A minibinder for a HicB-like antitoxin

The target is a Lentilactobacillus protein containing a HicB-like antitoxin domain, of the kind found in toxin-antitoxin systems.

Target sequence: MVKENARKLTYPIILHHEEIGYSVEIPDIDGAWTRGITKEEALNKAKNIIGTALIDQSKCPKPTPLKDIILSSNNGDAKTTVTVDMDYYQQLMSGKATRRKNA

Starting binder, 81 residues: SKEEALRIARRALERVERRLARSGASRARKLKLKLLALLAAVEFVKSLGASEEEVKRELGEFARKFSEELSAYIEEVERRQ

Folding the sequences together gives this model.
């Protein structure tokens, strides 16, 4: 039996704290945007955007190191990383897995 | 408030369009990202009480452009089959 390791990708994200909730920007994926009312919701949606945007790509963008992300605002912007289980998203797109709230 | 949510969503979709206009991403990825952004914007404003008419008024231009682009892409894919 051949055991395959899960493929995981880690990308930096920027959380913008706004008048209502948090917006997410992903520097390495042009046009990726989402948001959540809470920080936790925003982080989970960021994982979903990354998985969905990259699942069918033969090449994925090289992650920018978190230390190289320069925040352009002092108004509550934060930076962090999220890790995405790409094998999970591959299975989700094929209909073999149910979306998990915290995946 | 609902009005703040609509403003936030409109500005975000404009930013998405600007980023994608200068992006080297494939047409399929650009469409996927536009769809995901539109869905997130609609979910957000509706959760704060925006009506379907307000959504159409404030976000409708983005949605119309997306629909035209998607239709053109689908026709291209079908022609290649």
């Amino acid at each position: 039996m051949v055991k395959e390791n899960a493929r995981k990708l880690t990308y930096p994200i920027i959380l913008h704290h706004e008048e209502i909730g948090y917006s997410v920007e992903i520097p390495d994926i042009d046009g990726a945007w989402t948001r959540g009312i809470t920080k936790e919701e925003a982080l989970n949606k960021a994982k979903n955007i990354i998985g969905t945007a990259l699942i069918d790509q033969s090449k994925c963008p090289k992650p920018t190191p978190l230390k190289d992300i320069i925040l352009s605002s002092n108004n509550g912007d934060a930076k962090t990383t999220v890790t995405v289980d790409m094998d999970y998203y591959q299975q989700l797109m094929s209909g073999k897995a149910t979306r998990r709230k915290n995946a | 408030s609902k009005e703040e949510a609509l403003r936030i969503a409109r500005r975000a979709l404009e930013r998405v369009e600007r980023r994608l206009a200068r992006s080297g991403a494939s047409r399929a990825r650009k469409l996927k990202l536009k769809l995901l952004a539109l869905l997130a914007a609609v979910e957000f404003v509706k959760s704060l009480g925006a009506s379907e008419e307000e959504v159409k008024r404030e976000l409708g231009e983005f949605a119309r452009k997306f629909s035209e682009e998607l239709s053109a892409y689908i026709e291209e894919v079908e022609r290649r089959q």

The target's site centres on a strand carrying W33 and R35. Around it lie loops bearing E18, I20, D30, G31, D56 and Q57, and a helix presenting K45, I49, T52 and A53. The binder meets this surface with its first two helices and their connecting loop. All structures and binding effects described here come from computation, not from experiment. Substitutions always refer to the binder, and each round modifies the working design, the best so far.

Round 1. A12I+S23H+L48K changes residues that touch target W33, D30 and I20, respectively. The modelled interaction gets weaker. The binder adopts another pose, in which none of the new residues keeps a steady contact, and no single substitution can be blamed.

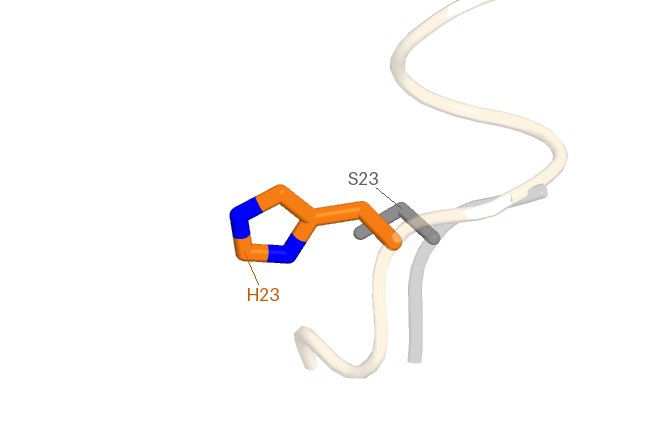
S23H on superimposed binders, old side chain gray and new orange; target residues, blue elsewhere, are too distant to draw. The close-ups each come from a single predicted structure, whose polar contacts are dashed; the text follows the consensus of the predictions, so the two can differ.

Round 2. In S1I+V16Y+S23A, binder S1 grazes target I20, V16 grazes target G31 and W33, and S23 hydrogen-bonds to target D30. Predicted binding is sharply reduced, with no reliable placement. Loss of the serine hydroxyl or crowding by tyrosine may contribute.

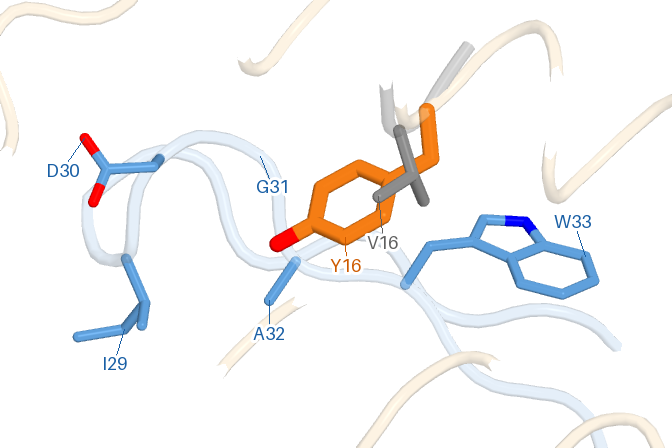
V16Y with target residues I29 to W33.

Round 3. L20V+L36I+F44W reshapes hydrophobic residues: L20 rests on target D30 and G31, L36 on target I49 and T52, and F44 on target I20 and R35. The variant is predicted to bind worse. Its pose changes and these positions lose steady contact, suggesting that shape matters as well as hydrophobicity.

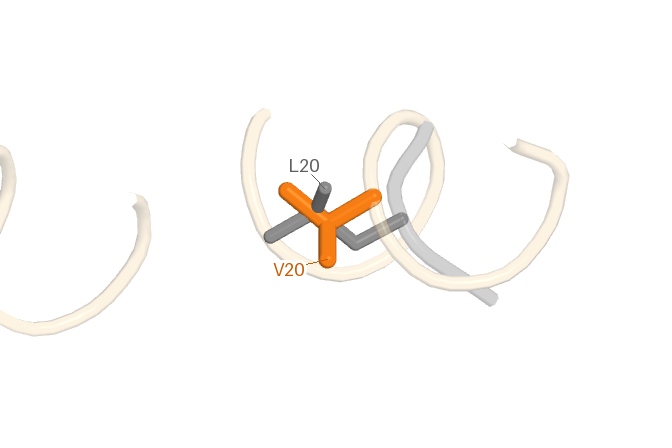
L20V on superimposed binders, with no target residue drawn.

Round 4. L33F enlarges a second-helix leucine lying against target I29 and A32. This is predicted to be severely damaging, and no dependable complex emerges. A rigid ring probably fits the leucine's space poorly.

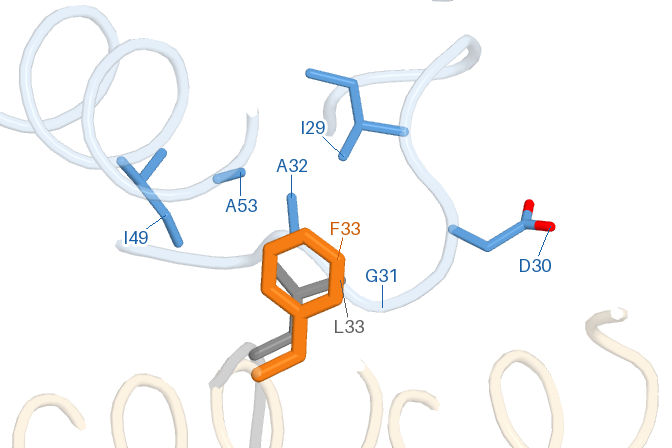
L33F with target I29 to A32, I49 and A53.

Round 5. S23K alone replaces the loop serine that hydrogen-bonds to target D30. The modelled interaction gets much weaker and the pose uncertain. Although lysine complements aspartate in charge, this loop may need serine's short reach.

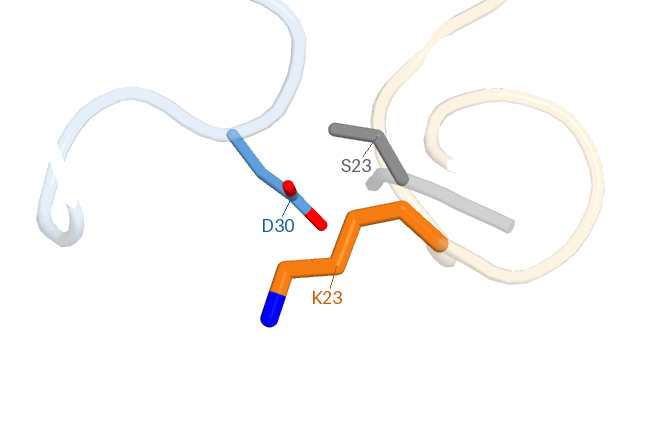
S23K beside target D30.

Round 6. R29N shortens a second-helix arginine that leans on and hydrogen-bonds to target Q57. Predicted binding is essentially unchanged, and the substitution is not kept. Asparagine only brushes target A53 and Q57, but binder K32 gains a hydrogen bond to the A53 backbone, perhaps compensating.

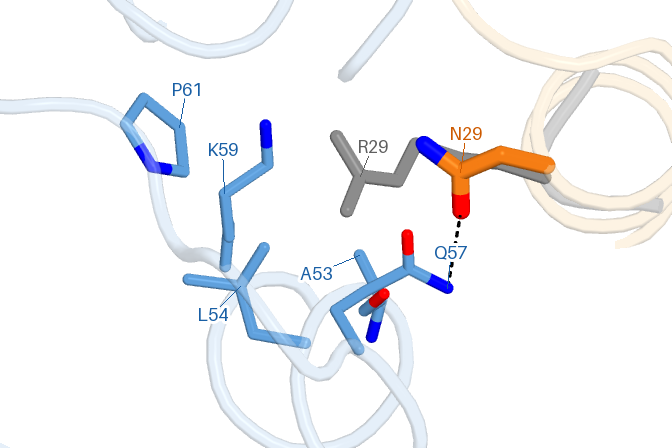
R29N with target A53, L54 and Q57.

Round 7. I8E+L20R+A40N makes nonpolar positions polar: I8 skims target E18 and R35, L20 covers target D30 and G31, and A40 meets target W33. The combination is predicted to diminish binding greatly. No trustworthy pose remains, possibly because polar groups are costly to bury in close packing.

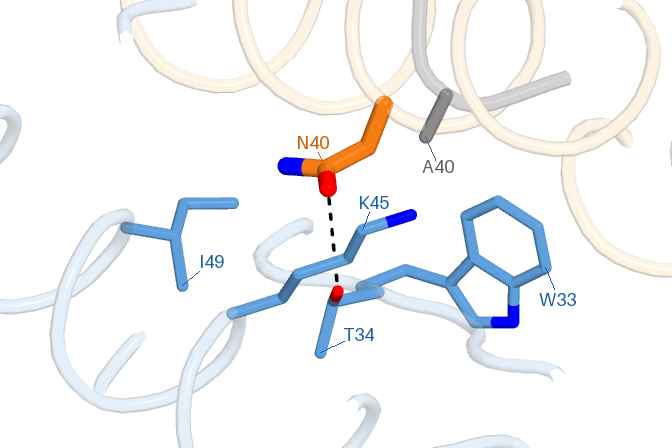
A40N with target W33, T34, K45 and I49.

Round 8. L20M exchanges the first-helix leucine over target D30 and G31 for methionine. The variant is predicted to bind far worse and cannot be placed reliably. Since hydrophobicity changes little, leucine's particular shape probably matters.

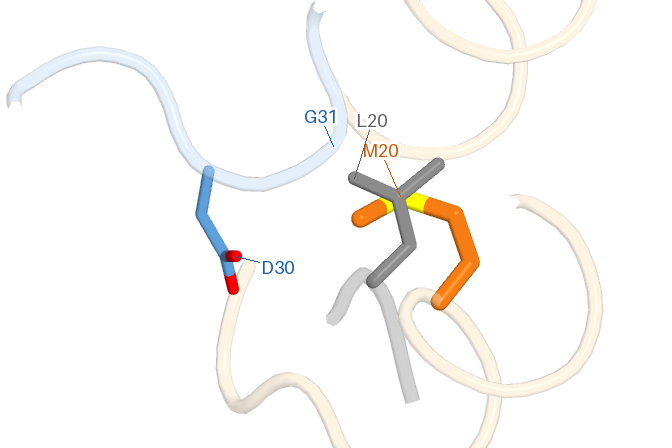
L20M beside target D30 and G31.

Round 9. I8Y+A12I+F44M alters I8, near target E18 and R35; A12, against target W33; and F44, against target I20 and R35. Predicted binding is greatly reduced, leaving the pose in doubt. Added bulk near the strand and loss of the phenyl ring are both plausible causes.

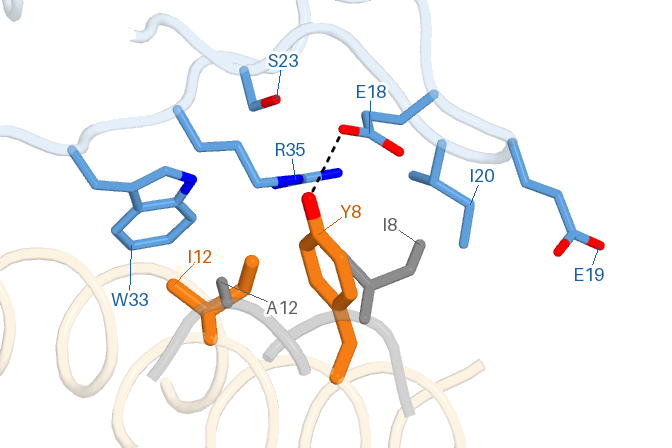
I8Y and A12I with target E18, I20, W33 and R35.

Round 10. R29K keeps a positive charge where arginine contacts target Q57. The modelled interaction gets weaker. Lysine retains both the packing and the hydrogen bond, so the contacts do not explain why it fares worse than asparagine.

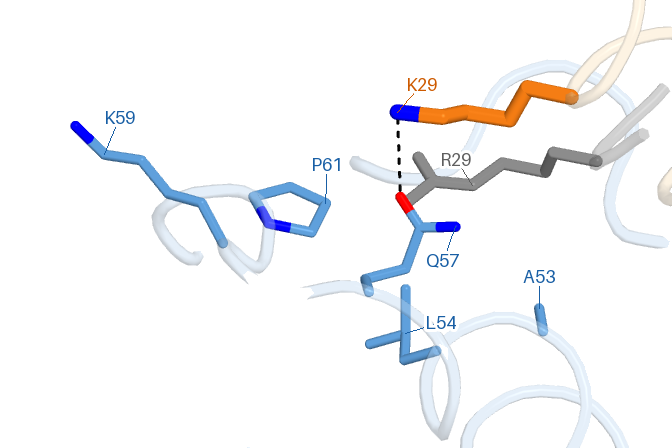
R29K with target A53, L54 and Q57.

Round 11. L33A trims the leucine touching target I29 and A32. This is predicted to be highly damaging, with no convincing pose. Alanine probably leaves a gap; together with L33F, this suggests a space suited to a medium-sized aliphatic residue.

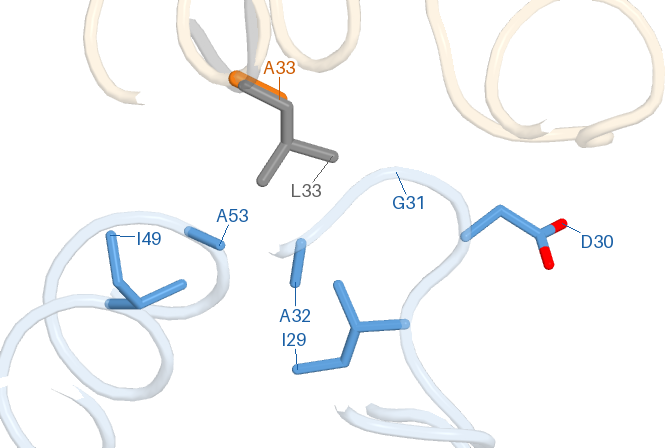
L33A overlaid on the earlier pose, with target I29 to A32, I49 and A53.

Round 12. I8E+F66L+L70I changes the isoleucine that lightly touches target E18 and R35, plus third-helix residues without steady target contact. Predicted binding is greatly improved, and this becomes the working design. Binder E8 forms a salt bridge with target R35, despite the like charge of target E18 nearby, and binder F44 extends onto target G36 and I37. Binder R15 and A40 lose contact with target E25 and W33, respectively. The new charge pair is a likely contributor, but the third-helix substitutions may also help by adjusting internal packing. I8E also features in round 7, so its companions evidently matter.

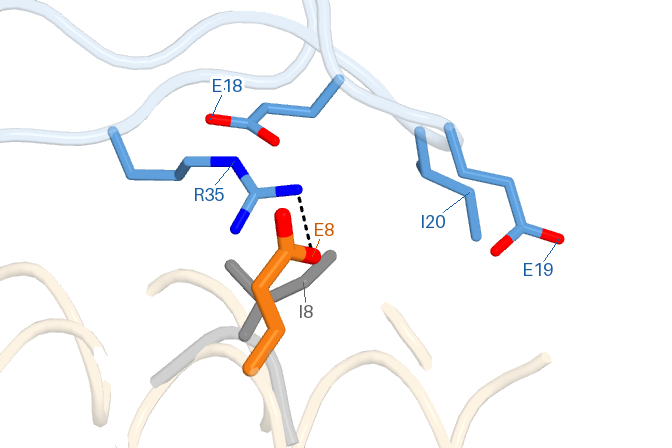
I8E with target E18, E19, I20 and R35.

Round 13. In R19N+A40D+F44V, R19 touches target D30, A40 touches target T34, and F44 spans target I20 and R35 to I37. The variant is predicted to bind much worse, and its placement is unreliable. Valine probably cannot cover the ring's patch, and aspartate may bury a charge.

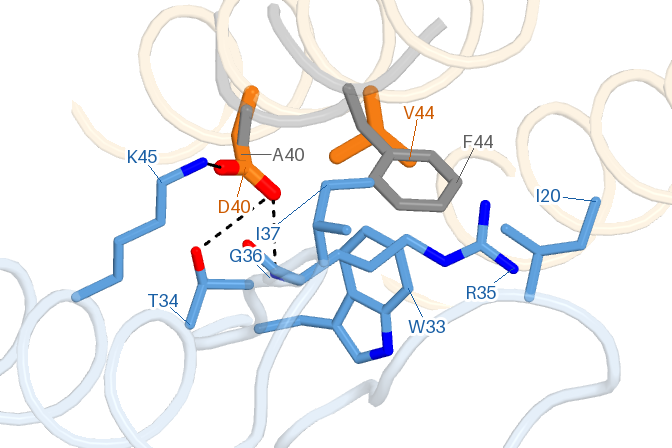
A40D and F44V with target I20, W33 to I37 and K45.

Round 14. E8Q+R29P+K32E replaces polar partners of target R35, Q57 and D56, respectively; K32 also hydrogen-bonds to the target T52 backbone. The modelled interaction gets far weaker, with no credible pose. Lost salt bridges, repulsion from D56 and proline's disturbance of a helix could all contribute.

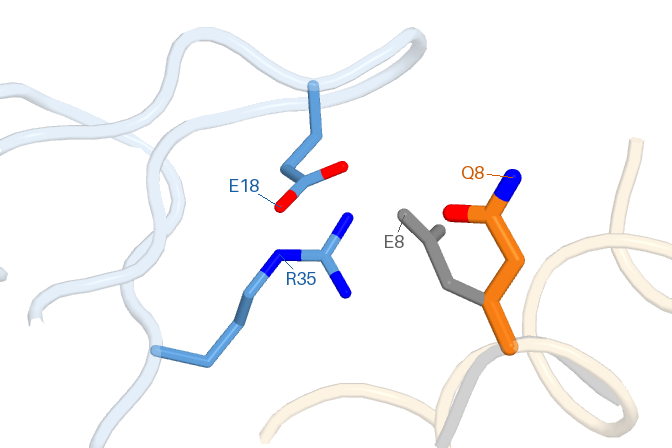
E8Q overlaid on the earlier pose, with target E18 and R35.

Round 15. E43D shortens a second-helix glutamate that pairs with target K45 and lies near target E41. It is predicted to be tolerated, with no clear gain, and is not carried forward. Aspartate keeps the salt bridge, and binder A40 regains target W33. Either acid appears adequate.

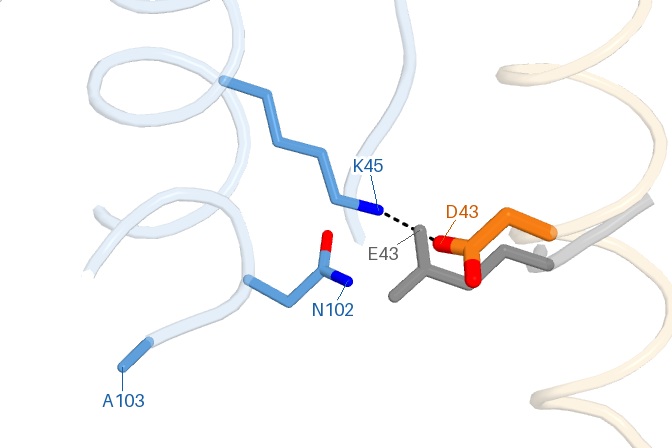
E43D with target K45, N102 and A103.

Round 16. A12G removes the first-helix methyl group resting on target W33. This is predicted to boost binding, and it joins the working design. Glycine scarcely reaches W33, but binder E8 now contacts target E19 and hydrogen-bonds to its backbone, while binder R15 pairs with target E18. Binder R29 loses its hydrogen bond to target Q57, and binder E43 no longer lies close to target E41. Glycine usually destabilizes helices, yet here it may let the helix settle more favorably.

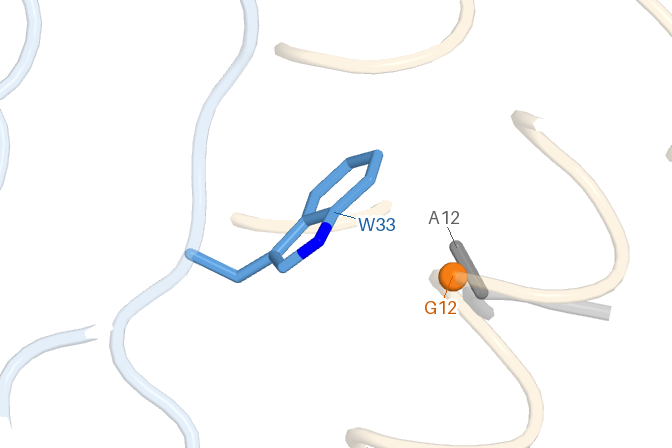
A12G beside target W33.

Round 17. A40L enlarges the second-helix alanine against target W33 and T34. Predicted binding is strongly reduced. Leucine contacts target T34 and I49 instead, and the newly gained contacts of binder E8 and R15 vanish. Its bulk probably nudges the binder out of position.

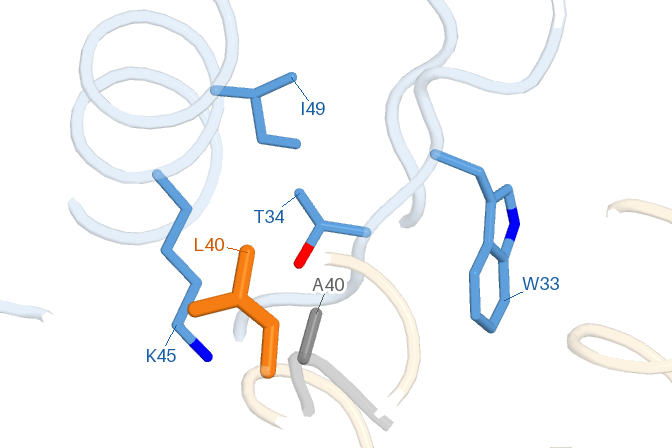
A40L with target W33, T34, K45 and I49.

Round 18. E8K+V16A+R19S changes the first helix, where E8 engages target E19 and R35, V16 rests on target G31 and W33, and R19 pairs with target E25 and D30. Together they are predicted to diminish binding severely. K8 and S19 make only glancing contacts, and A16 keeps just G31. Binder R15 and F44 lose target E18 and I20, respectively. Poorer charge pairing and thinner packing are likely causes.

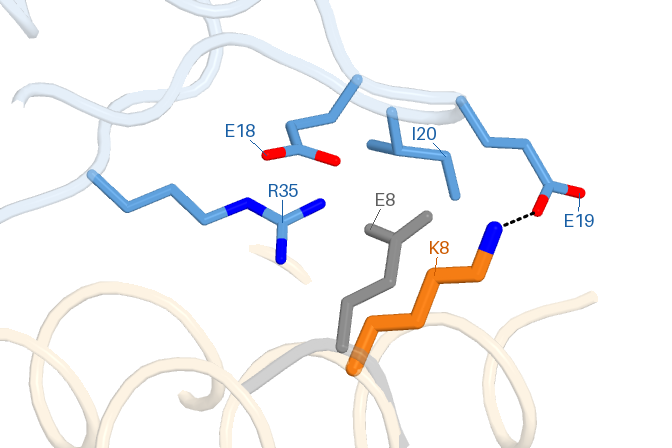
E8K with target E18, E19, I20 and R35.

Round 19. R15E+V16F+L33Y replaces the arginine paired with target E18, the valine on target G31 and W33, and the leucine on target G31. Predicted binding is about the same, so the working design stays. The pose differs, however, and none of the new residues makes steady contact, so this says little about their fit in the previous arrangement.

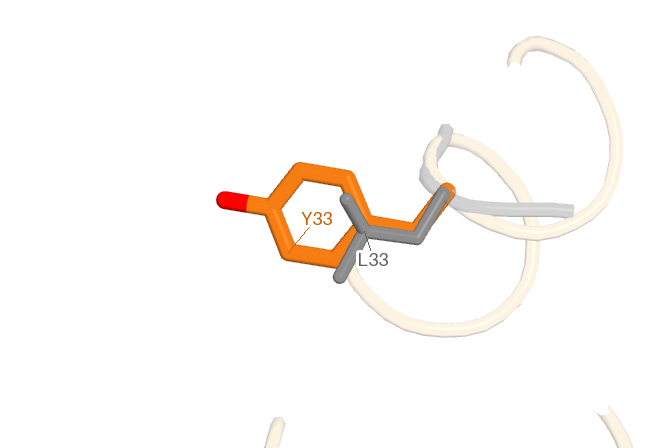
L33Y on superimposed binders, with no target residue drawn.

The best design overall comes from round 16 and carries I8E+A12G+F66L+L70I. It is predicted to bind far better than the starting binder, with a confidently modelled interface.

Final sequence: SKEEALREARRGLERVERRLARSGASRARKLKLKLLALLAAVEFVKSLGASEEEVKRELGEFARKLSEEISAYIEEVERRQ

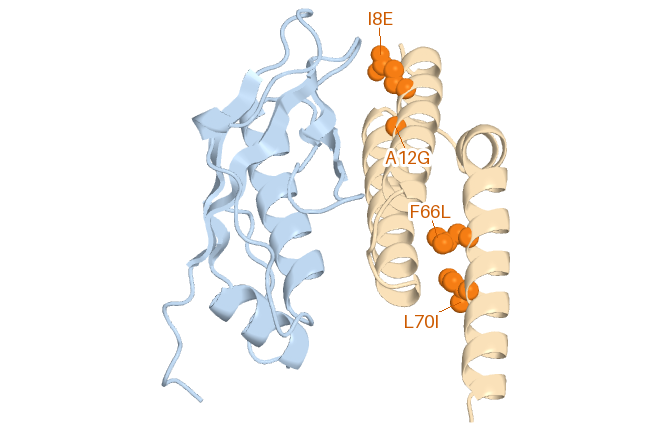
The final complex, target pale blue and binder pale orange, with side chains changed from the start as orange spheres.

The predictions favor small binder residues facing target W33: glycine at 12 and alanine at 40, accompanied by V16 and A41. Around them, they favor closely fitted hydrophobic side chains, notably leucines at 20 and 33 against the target loop around G31. Binder L36 covers target A53, while binder F44 and L48 cover target I20 and I37, although these positions are changed only in combinations.

At the polar rim, the favored binder has glutamate at 8 for target R35 (introduced together with binder L66 and I70), arginines at 15 and 19 for target E18, E25 and D30, serine at 23 for target D30, lysine at 32 for target D56, and either acid at 43 for target K45. Binder position 29 accepts arginine or asparagine more readily than lysine. In this pose, the predictions argue against bulk at 40, lysine at 23, resizing the leucine at 33, and even a conservative methionine at 20.